# Substitutions in a minibinder against a bacterial cupin domain

The target is a bacterial (S)-ureidoglycine aminohydrolase cupin domain-containing protein, or one domain of it: MNPVPLHRESVVPQTSRPDPSRLVAGDPVHTTWNVEERGALFAGIWQSTPGKWRVAYDEWEYVHILSGHSVLTDDQGSETVLKTGDRWIIRPGFSGTWEVIETTVKDYVILA

The starting design is a 67-residue minibinder: QKLRPVIITEEELSKIDFPGIHRVNLKNGKTFYVDEEGIVYAVNQTISEEELERVERIVEMQDRILR

In silico complex, binder last:
């Protein structure tokens, strides 16, 4: 089984918007290039235009910001700033908001 | 998740408010819209059983990633 590049160019993208009940501000549009799916494991690239919506993670996510500026804020008001080059693990149980200040592109590995 | 396909016209699509739905693009160039109730809208086109299964998997994947 050969290695595969984690790139957008050979993957058909999917688009969506946050559920209206979770939308806080703006009109963010999400684009997902899911490169790999192995059972509950997903790896790919995601993009969102500016906006803010509520998130509640049941999944584990490794994230590497390729470009842009976003902020995660938990329900206690604690902020995690996500800028180009930043790498984070978002654990199951995280609850709060994801705000995209400048269009943000990330690599992800998600265990759902 | 079982999805239920319907065939609609462009005019019918324009009357539907889709603020929080999936727009699913298949490799064959077809695009389908899926609402929060699990209705798959096929605009001026049909959807095969194979295409529907692929749409279902994509929606399930996006729901796991985008929550």
């Amino acid at each position: 089984m050969n290695p595969v590049p984690l790139h957008r160019e050979s993957v058909v993208p999917q688009t969506s918007r946050p559920d209206p009940s979770r939308l806080v501000a703006g009109d963010p549009v999400h684009t997902t290039w899911n490169v790999e799916e192995r059972g509950a494991l997903f790896a790919g690239i995601w993009q969102s235009t500016p906006g803010k919506w509520r998130v509640a993670y049941d999944e584990w996510e490794y994230v590497h910001i390729l470009s842009g500026h976003s902020v995660l804020t938990d329900d206690q008001g604690s902020e995690t700033v996500l800028k180009t080059g930043d790498r984070w693990i978002i654990r199951p149980g995280f609850s709060g908001t994801w705000e995209v200040i400048e269009t943000t592109v990330k690599d992800y590995v998600i265990l759902a | 998740q079982k999805l239920r396909p319907v065939i609609i016209t462009e005019e019918e699509l324009s009357k539907i408010d889709f603020p929080g739905i999936h727009r699913v693009n298949l490799k064959n160039g077809k695009t389908f819209y899926v609402d929060e109730e699990g209705i798959v809208y096929a605009v001026n086109q049909t959807i095969s059983e194979e295409e529907l299964e692929r749409v279902e998997r994509i929606v399930e994947m996006q729901d796991r990633i985008l929550r």

The binder's second strand runs alongside target residues Pro13 to Arg17, making backbone hydrogen bonds. Its second helix lies across a sheet bearing target Phe42, Trp46, Tyr108 and Ile110, with acidic residues nearby. All structures and outcomes here are computed predictions, not laboratory measurements.

Each round alters the working design, the best variant so far. Residues belong to the binder unless assigned to the target.

## The helix and the strand beside it

Problem 1. Gln62 rests against target Gln14, and Arg64 against target Phe42 and Ala112. What do Gln62Leu and Arg64Tyr do together?

Solution. The pair scores far above the start and becomes the working design. Leu62 touches target Thr32 as well as Gln14, Tyr64 keeps arginine's partners, and His22 gains a hydrogen bond to target Ser16. Less polar side chains may suit this sheet, but neither substitution can be credited alone.

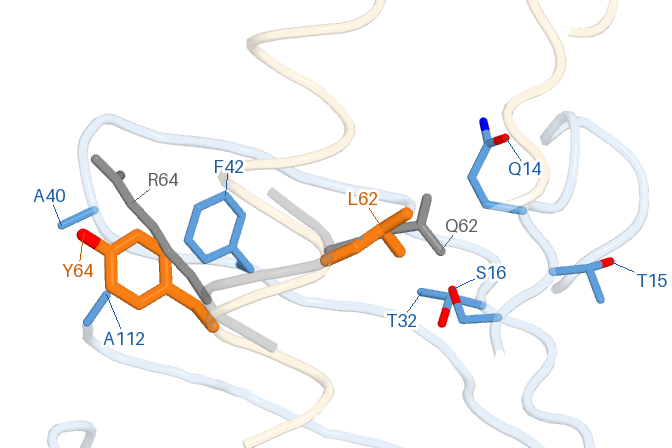
Gln62Leu and Arg64Tyr, with old side chains gray, new ones orange, and target residues including Gln14, Thr32 and Phe42 blue. Here and below, any dashes link polar atoms that lie close in one sampled model; the text goes by what most predictions agree on, which may be fewer bonds.

Problem 2. Ile58 contacts target Gln14, while Arg67 makes a backbone hydrogen bond with target Ala56 and a salt bridge with target Asp58. How do Ile58Asn and Arg67Tyr fare?

Solution. They are expected to reduce affinity greatly and are dropped. The binder can no longer be placed reliably. Lost nonpolar packing, lost charge pairing or both could be responsible.

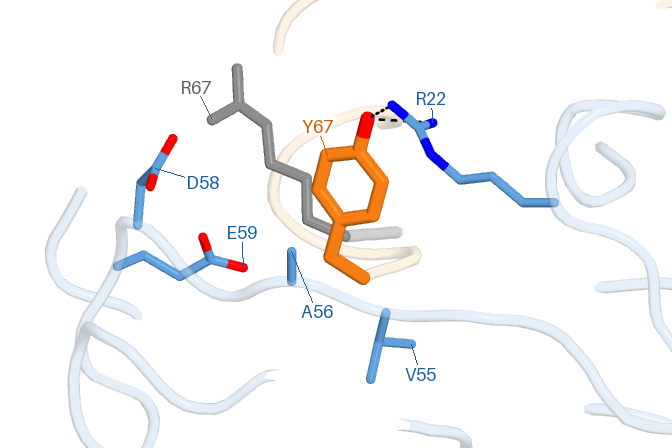
Arg67Tyr near target Ala56, Asp58 and Glu59.

Problem 3. Ile21 pairs its backbone with that of target Arg17. What follows from Ile21Ser?

Solution. The variant scores about level with the working design, so Ile21 stays. Serine keeps the pairing, which presumably depends little on the side chain.

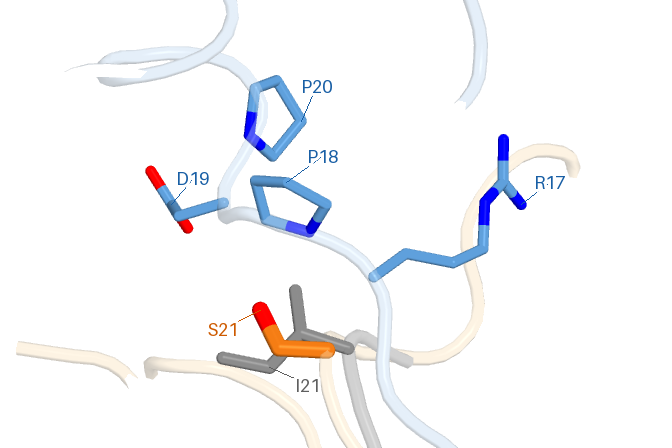
Ile21Ser beside target Arg17 to Pro20.

Problem 4. Met61 lies against target Asn34 and Phe42. What is the effect of Met61Arg?

Solution. It scores far below the working design and is discarded. No dependable binding geometry emerges, but a charged group probably makes a poor replacement for methionine against an aromatic ring.

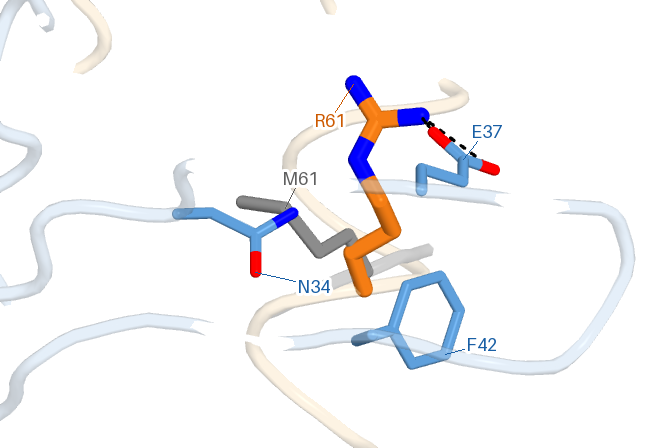
Met61Arg with target Asn34, Glu37 and Phe42.

Problem 5. Ile21 still bonds to target Arg17 through its backbone. What does Ile21Lys do?

Solution. Predicted affinity is essentially unchanged, and lysine is not adopted. It preserves the bond and touches target Asp19, which binder Glu36, of like charge, also approaches. Again the backbone seems to matter most at position 21.

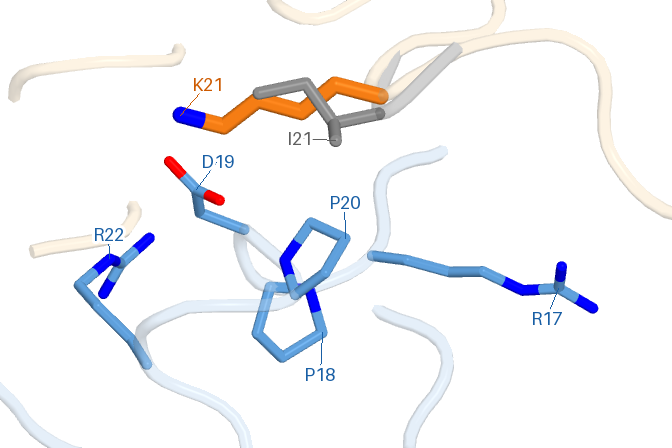
Ile21Lys near target Arg17 and Asp19.

Problem 6. Arg23 meets target Thr15 through backbone pairing and packing, and Leu66 leans on target His30. How do Arg23Ile and Leu66Asn compare?

Solution. Together they are expected to enhance affinity, and both enter the working design. Ile23 retains arginine's contacts, while Asn66 stays against target His30 and adds a hydrogen bond to target Trp46. That bond may help, as may the preference of beta-branched isoleucine for strands; this round cannot separate them.

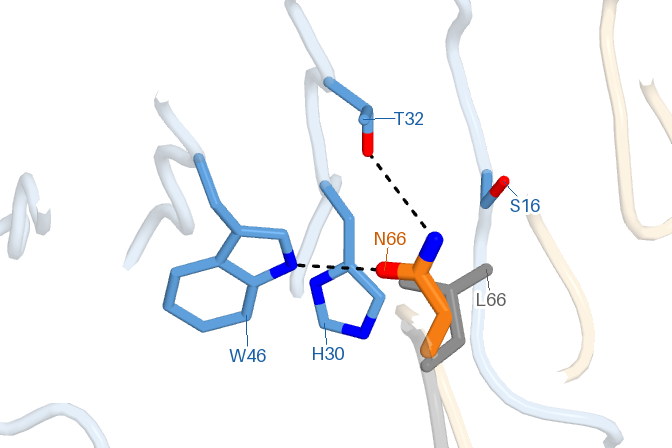
Leu66Asn with target His30 and Trp46.

## The helix across the target's sheet

Problem 7. Met61 touches target Asn34 and Phe42, and Tyr64 touches target Phe42 and Ala112. What happens with Met61Arg and Tyr64Arg?

Solution. This combination scores below the working design and is set aside. Both arginines reach target Phe42, with Arg61 forming a salt bridge to target Glu37 and Arg64 to target Glu59. The new charge pairs apparently fail to make up for the original packing.

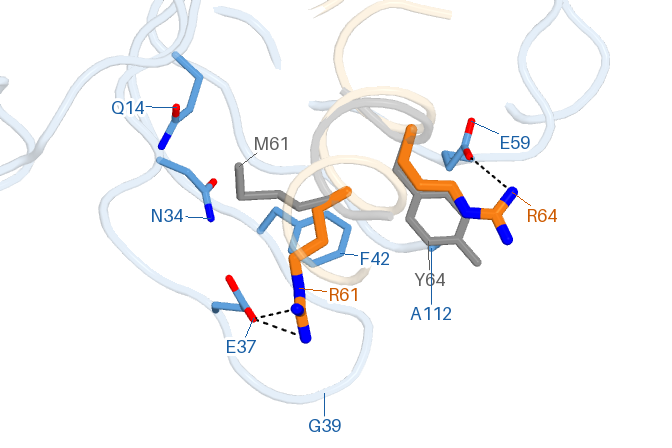
Met61Arg and Tyr64Arg among target Glu37, Phe42 and Glu59.

Problem 8. Ile23 pairs with and presses against target Thr15, while Tyr64 meets target Phe42 and Ala112. Where do Ile23Val and Tyr64Arg leave the design?

Solution. It scores about the same, and neither is kept. Val23 holds the backbone bond but loses the packing. Arg64 retains tyrosine's partners, and Arg67 gains a salt bridge to target Glu59. Arginine's long, flat-ended side chain may stand in adequately for the ring.

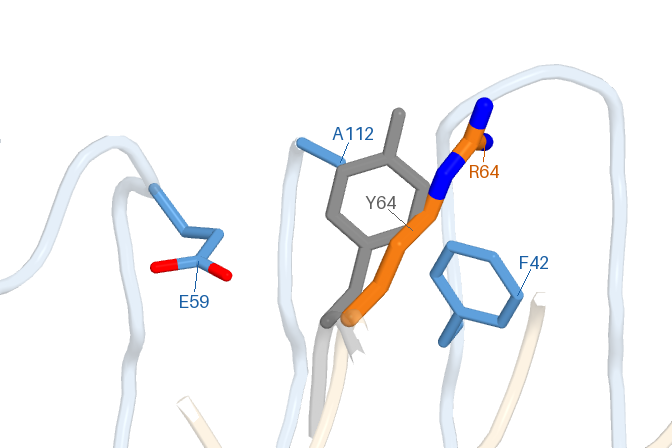
Tyr64Arg with target Phe42, Glu59 and Ala112.

Problem 9. Ile65 sits among target Thr32, Tyr108 and Ile110. What comes of Ile65Glu?

Solution. Little change in affinity is expected, and Ile65 remains. Glutamate contacts target Trp46, Tyr108 and Ile110 and forms a salt bridge with target Lys106, though it also nears target Glu61. Attraction and repulsion may roughly cancel.

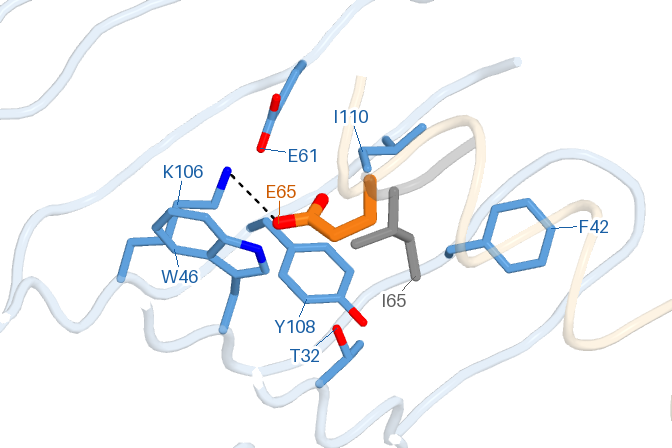
Ile65Glu amid target Trp46, Glu61, Lys106 and Tyr108.

Problem 10. Asn66 touches target His30 and hydrogen-bonds to target Trp46. How does Asn66Tyr perform?

Solution. Tyrosine is expected to reduce affinity, so asparagine stays. The ring contacts target Ser16, His30 and Trp46, but its hydrogen bond goes to target Thr32, which Ile65 stops touching. The extra bulk probably disturbs a fit that suits the small amide.

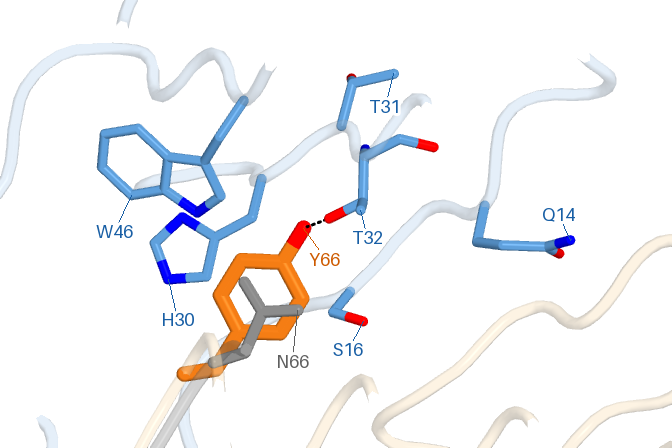
Asn66Tyr with target Ser16, His30, Thr32 and Trp46.

Problem 11. Arg57 forms a salt bridge with target Glu37. What does Arg57Lys bring?

Solution. The two versions score alike, and Arg57 is retained. Lysine only grazes the glutamate, suggesting that this salt bridge contributes little.

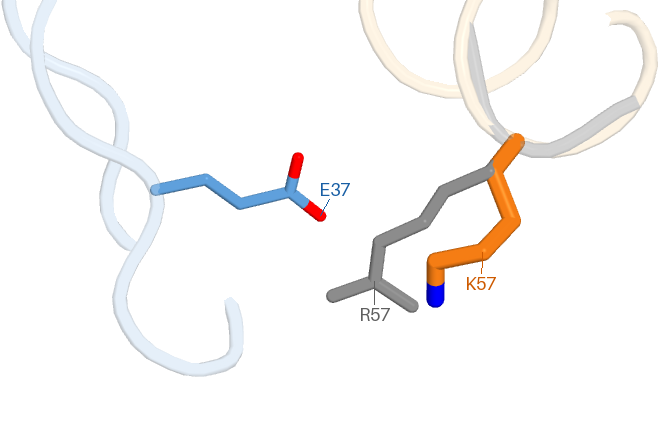
Arg57Lys beside target Glu37.

## The strand, the loops and the helix flank

Problem 12. His22 hydrogen-bonds to target Ser16, and Tyr64 rests on target Phe42 and Ala112. What results from His22Gln with Tyr64Arg?

Solution. The variant scores below the working design and is not carried forward. Gln22 touches target Ser16 without the bond, and Arg64 keeps only target Ala112. Ile21 also loses its pairing with target Arg17, and Phe18 leaves target Pro20. A loosened strand could explain the result, although either substitution may contribute.

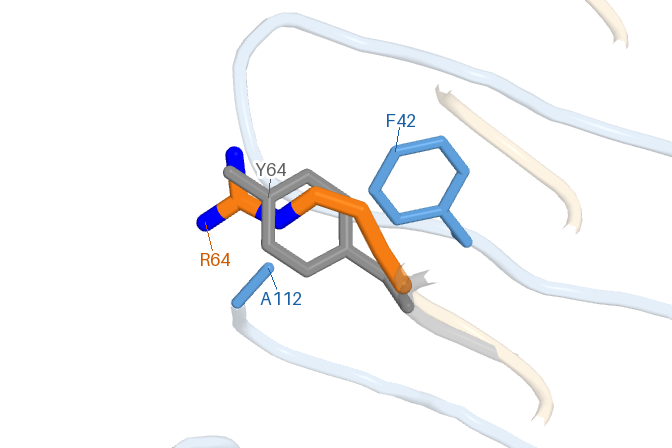
Tyr64Arg against target Phe42 and Ala112.

Problem 13. With His22 bonded to target Ser16, what does His22Leu do alone?

Solution. Affinity is expected to fall, so histidine stays. Leucine contacts target Ser16, but its side chain cannot hydrogen-bond. Despite new contacts elsewhere, Ile21 again loses its bond to target Arg17 and Phe18 its contact with target Pro20. Since glutamine accompanies the same losses, histidine likely helps position this stretch.

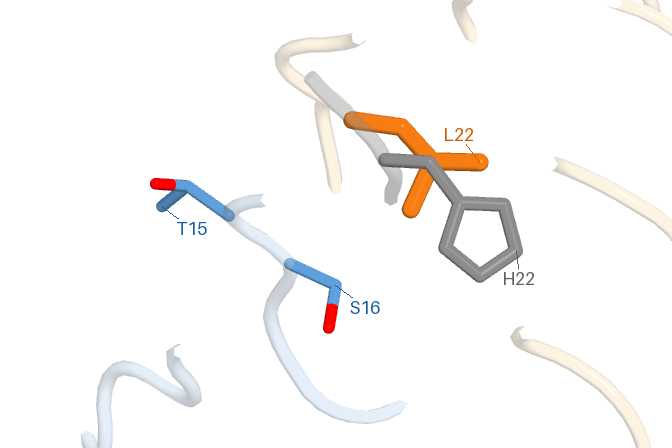
His22Leu near target Thr15 and Ser16.

Problem 14. Glu36, in a loop, makes only glancing contact with target Asp19. What is the effect of Glu36Thr?

Solution. It scores above the working design and is adopted. Thr36 merely brushes target Asp19 and Pro20, while Ile21 now settles against that aspartate. Removing a negative charge near another plausibly relieves repulsion.

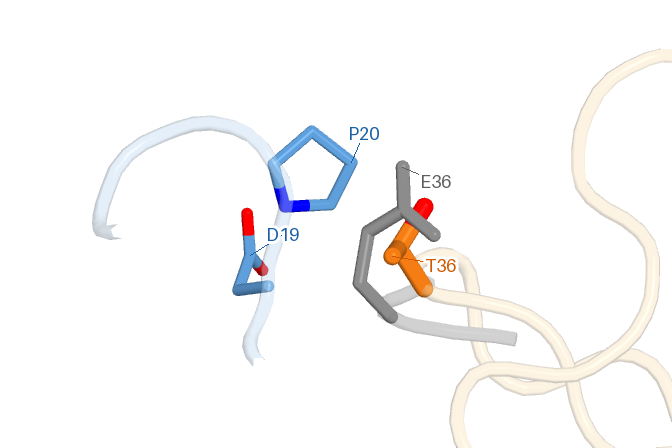
Glu36Thr beside target Asp19 and Pro20.

Problem 15. Ile23 bonds to and lies against target Thr15, and Tyr64 contacts target Phe42 and Ala112. How do Ile23Thr and Tyr64Arg fare?

Solution. Predicted affinity holds about steady, and the working design stands. Thr23 keeps only the backbone bond, Arg64 keeps tyrosine's partners, and Arg67 loses its salt bridge to target Asp58. New Ile65 contacts with target Asn34 and Phe42 may compensate, and threonine, like valine, suits a strand.

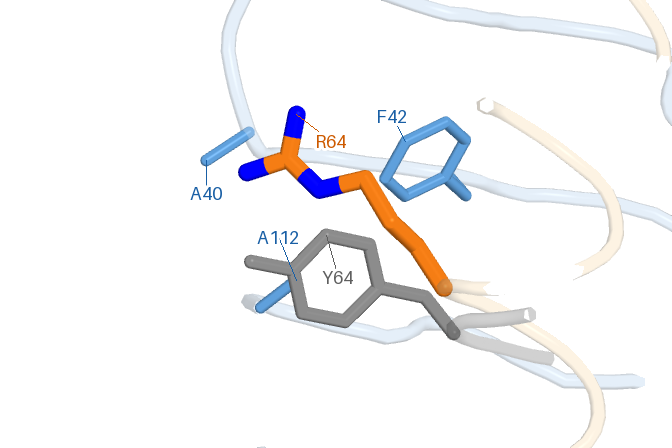
Tyr64Arg with target Ala40, Phe42 and Ala112.

Problem 16. Leu26 just reaches target Val12, while Tyr64 lies on target Phe42 and Ala112. What do Leu26Asp and Tyr64Leu do?

Solution. They are expected to reduce affinity and are left behind. Both new residues keep the old partners, so the contacts do not explain the decline.

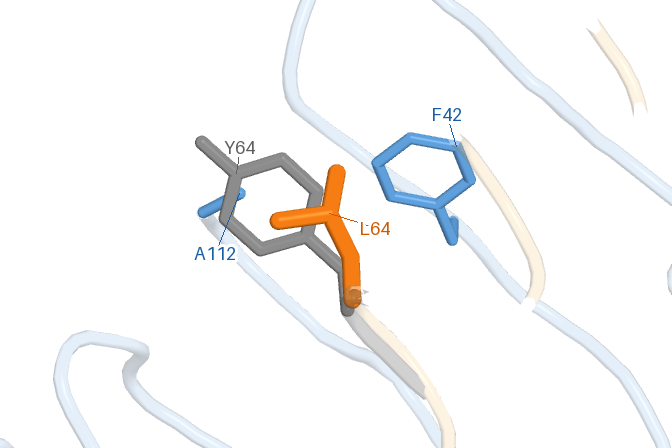
Tyr64Leu next to target Phe42 and Ala112.

Problem 17. Asn25 hydrogen-bonds to the backbone of target Pro13 and, through its own backbone, to target Gln14. Arg67 packs and pairs its charge with target Asp58. What follows from Asn25Ile and Arg67Val?

Solution. The pair scores below the working design and is dropped. Ile25 keeps the bond to target Gln14 and touches target Val12, while Val67 meets target Val55, Tyr57 and Glu59. The new packing seemingly cannot replace the side-chain hydrogen bond and salt bridge, though their separate shares are unknown.

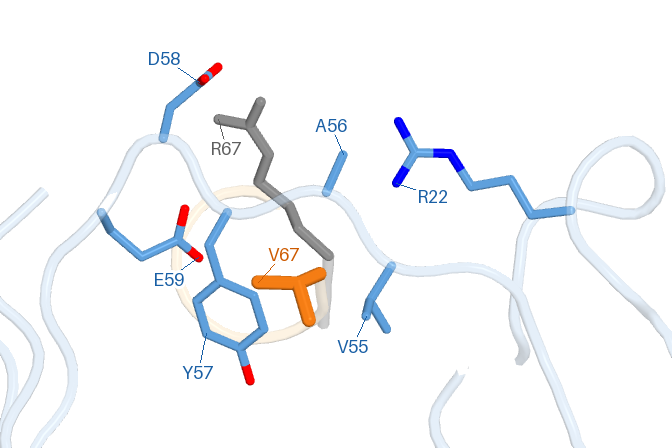
Arg67Val near target Val55, Tyr57, Asp58 and Glu59.

Problem 18. Thr36 lightly touches target Asp19 and Pro20, and Met61 sits against target Asn34 and Phe42. How do Thr36Ser and Met61Arg compare?

Solution. A large reduction in affinity is expected, and neither is kept. Ser36 grazes only target Asp19, which Ile21 no longer touches. Arg61 stays on target Phe42 but trades target Asn34 for a salt bridge with target Glu37. The loss fits round 4, where Met61Arg acts alone, although serine may add to it.

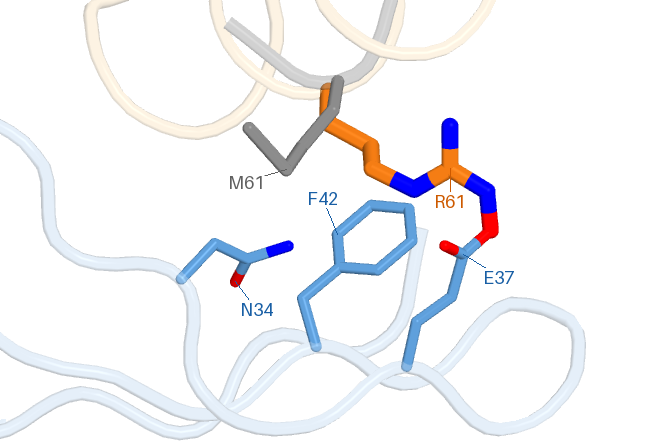
Met61Arg among target Asn34, Glu37 and Phe42.

## The whole interface

The best design comes from round 14 and carries Arg23Ile, Glu36Thr, Gln62Leu, Arg64Tyr and Leu66Asn. It scores far above the start, and its interface is predicted with confidence.

Its sequence is: QKLRPVIITEEELSKIDFPGIHIVNLKNGKTFYVDTEGIVYAVNQTISEEELERVERIVEMLDYINR

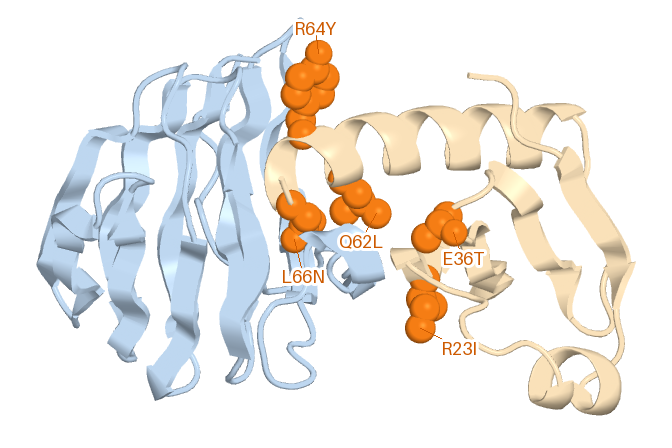
The final complex, with the target pale blue, the binder pale orange and side chains that differ from the start as orange spheres.

The predictions favor a strand that pairs with target Gln14, Thr15 and Arg17 through binder positions 25, 23 and 21. Position 21 accepts varied side chains, and beta-branched residues appear to suit 23. Position 22 prefers histidine, bonded to target Ser16, while neutral threonine is favored over glutamate at 36, near target Asp19.

On the helix, they favor methionine at 61 against target Phe42 and a small hydrogen-bonding amide at 66 beside target Trp46. Nonpolar Ile58 and Leu62, aromatic Tyr64 and the polar contacts of Asn25 and Arg67 have support only from paired substitutions. There is some latitude, since arginine can serve at 64, glutamate at 65 and lysine at 57.

The clearest things to avoid are arginine at 61, leucine at 22, bulky tyrosine at 66 and a negative charge at 36. In these predictions, adding a salt bridge does not by itself make a better design.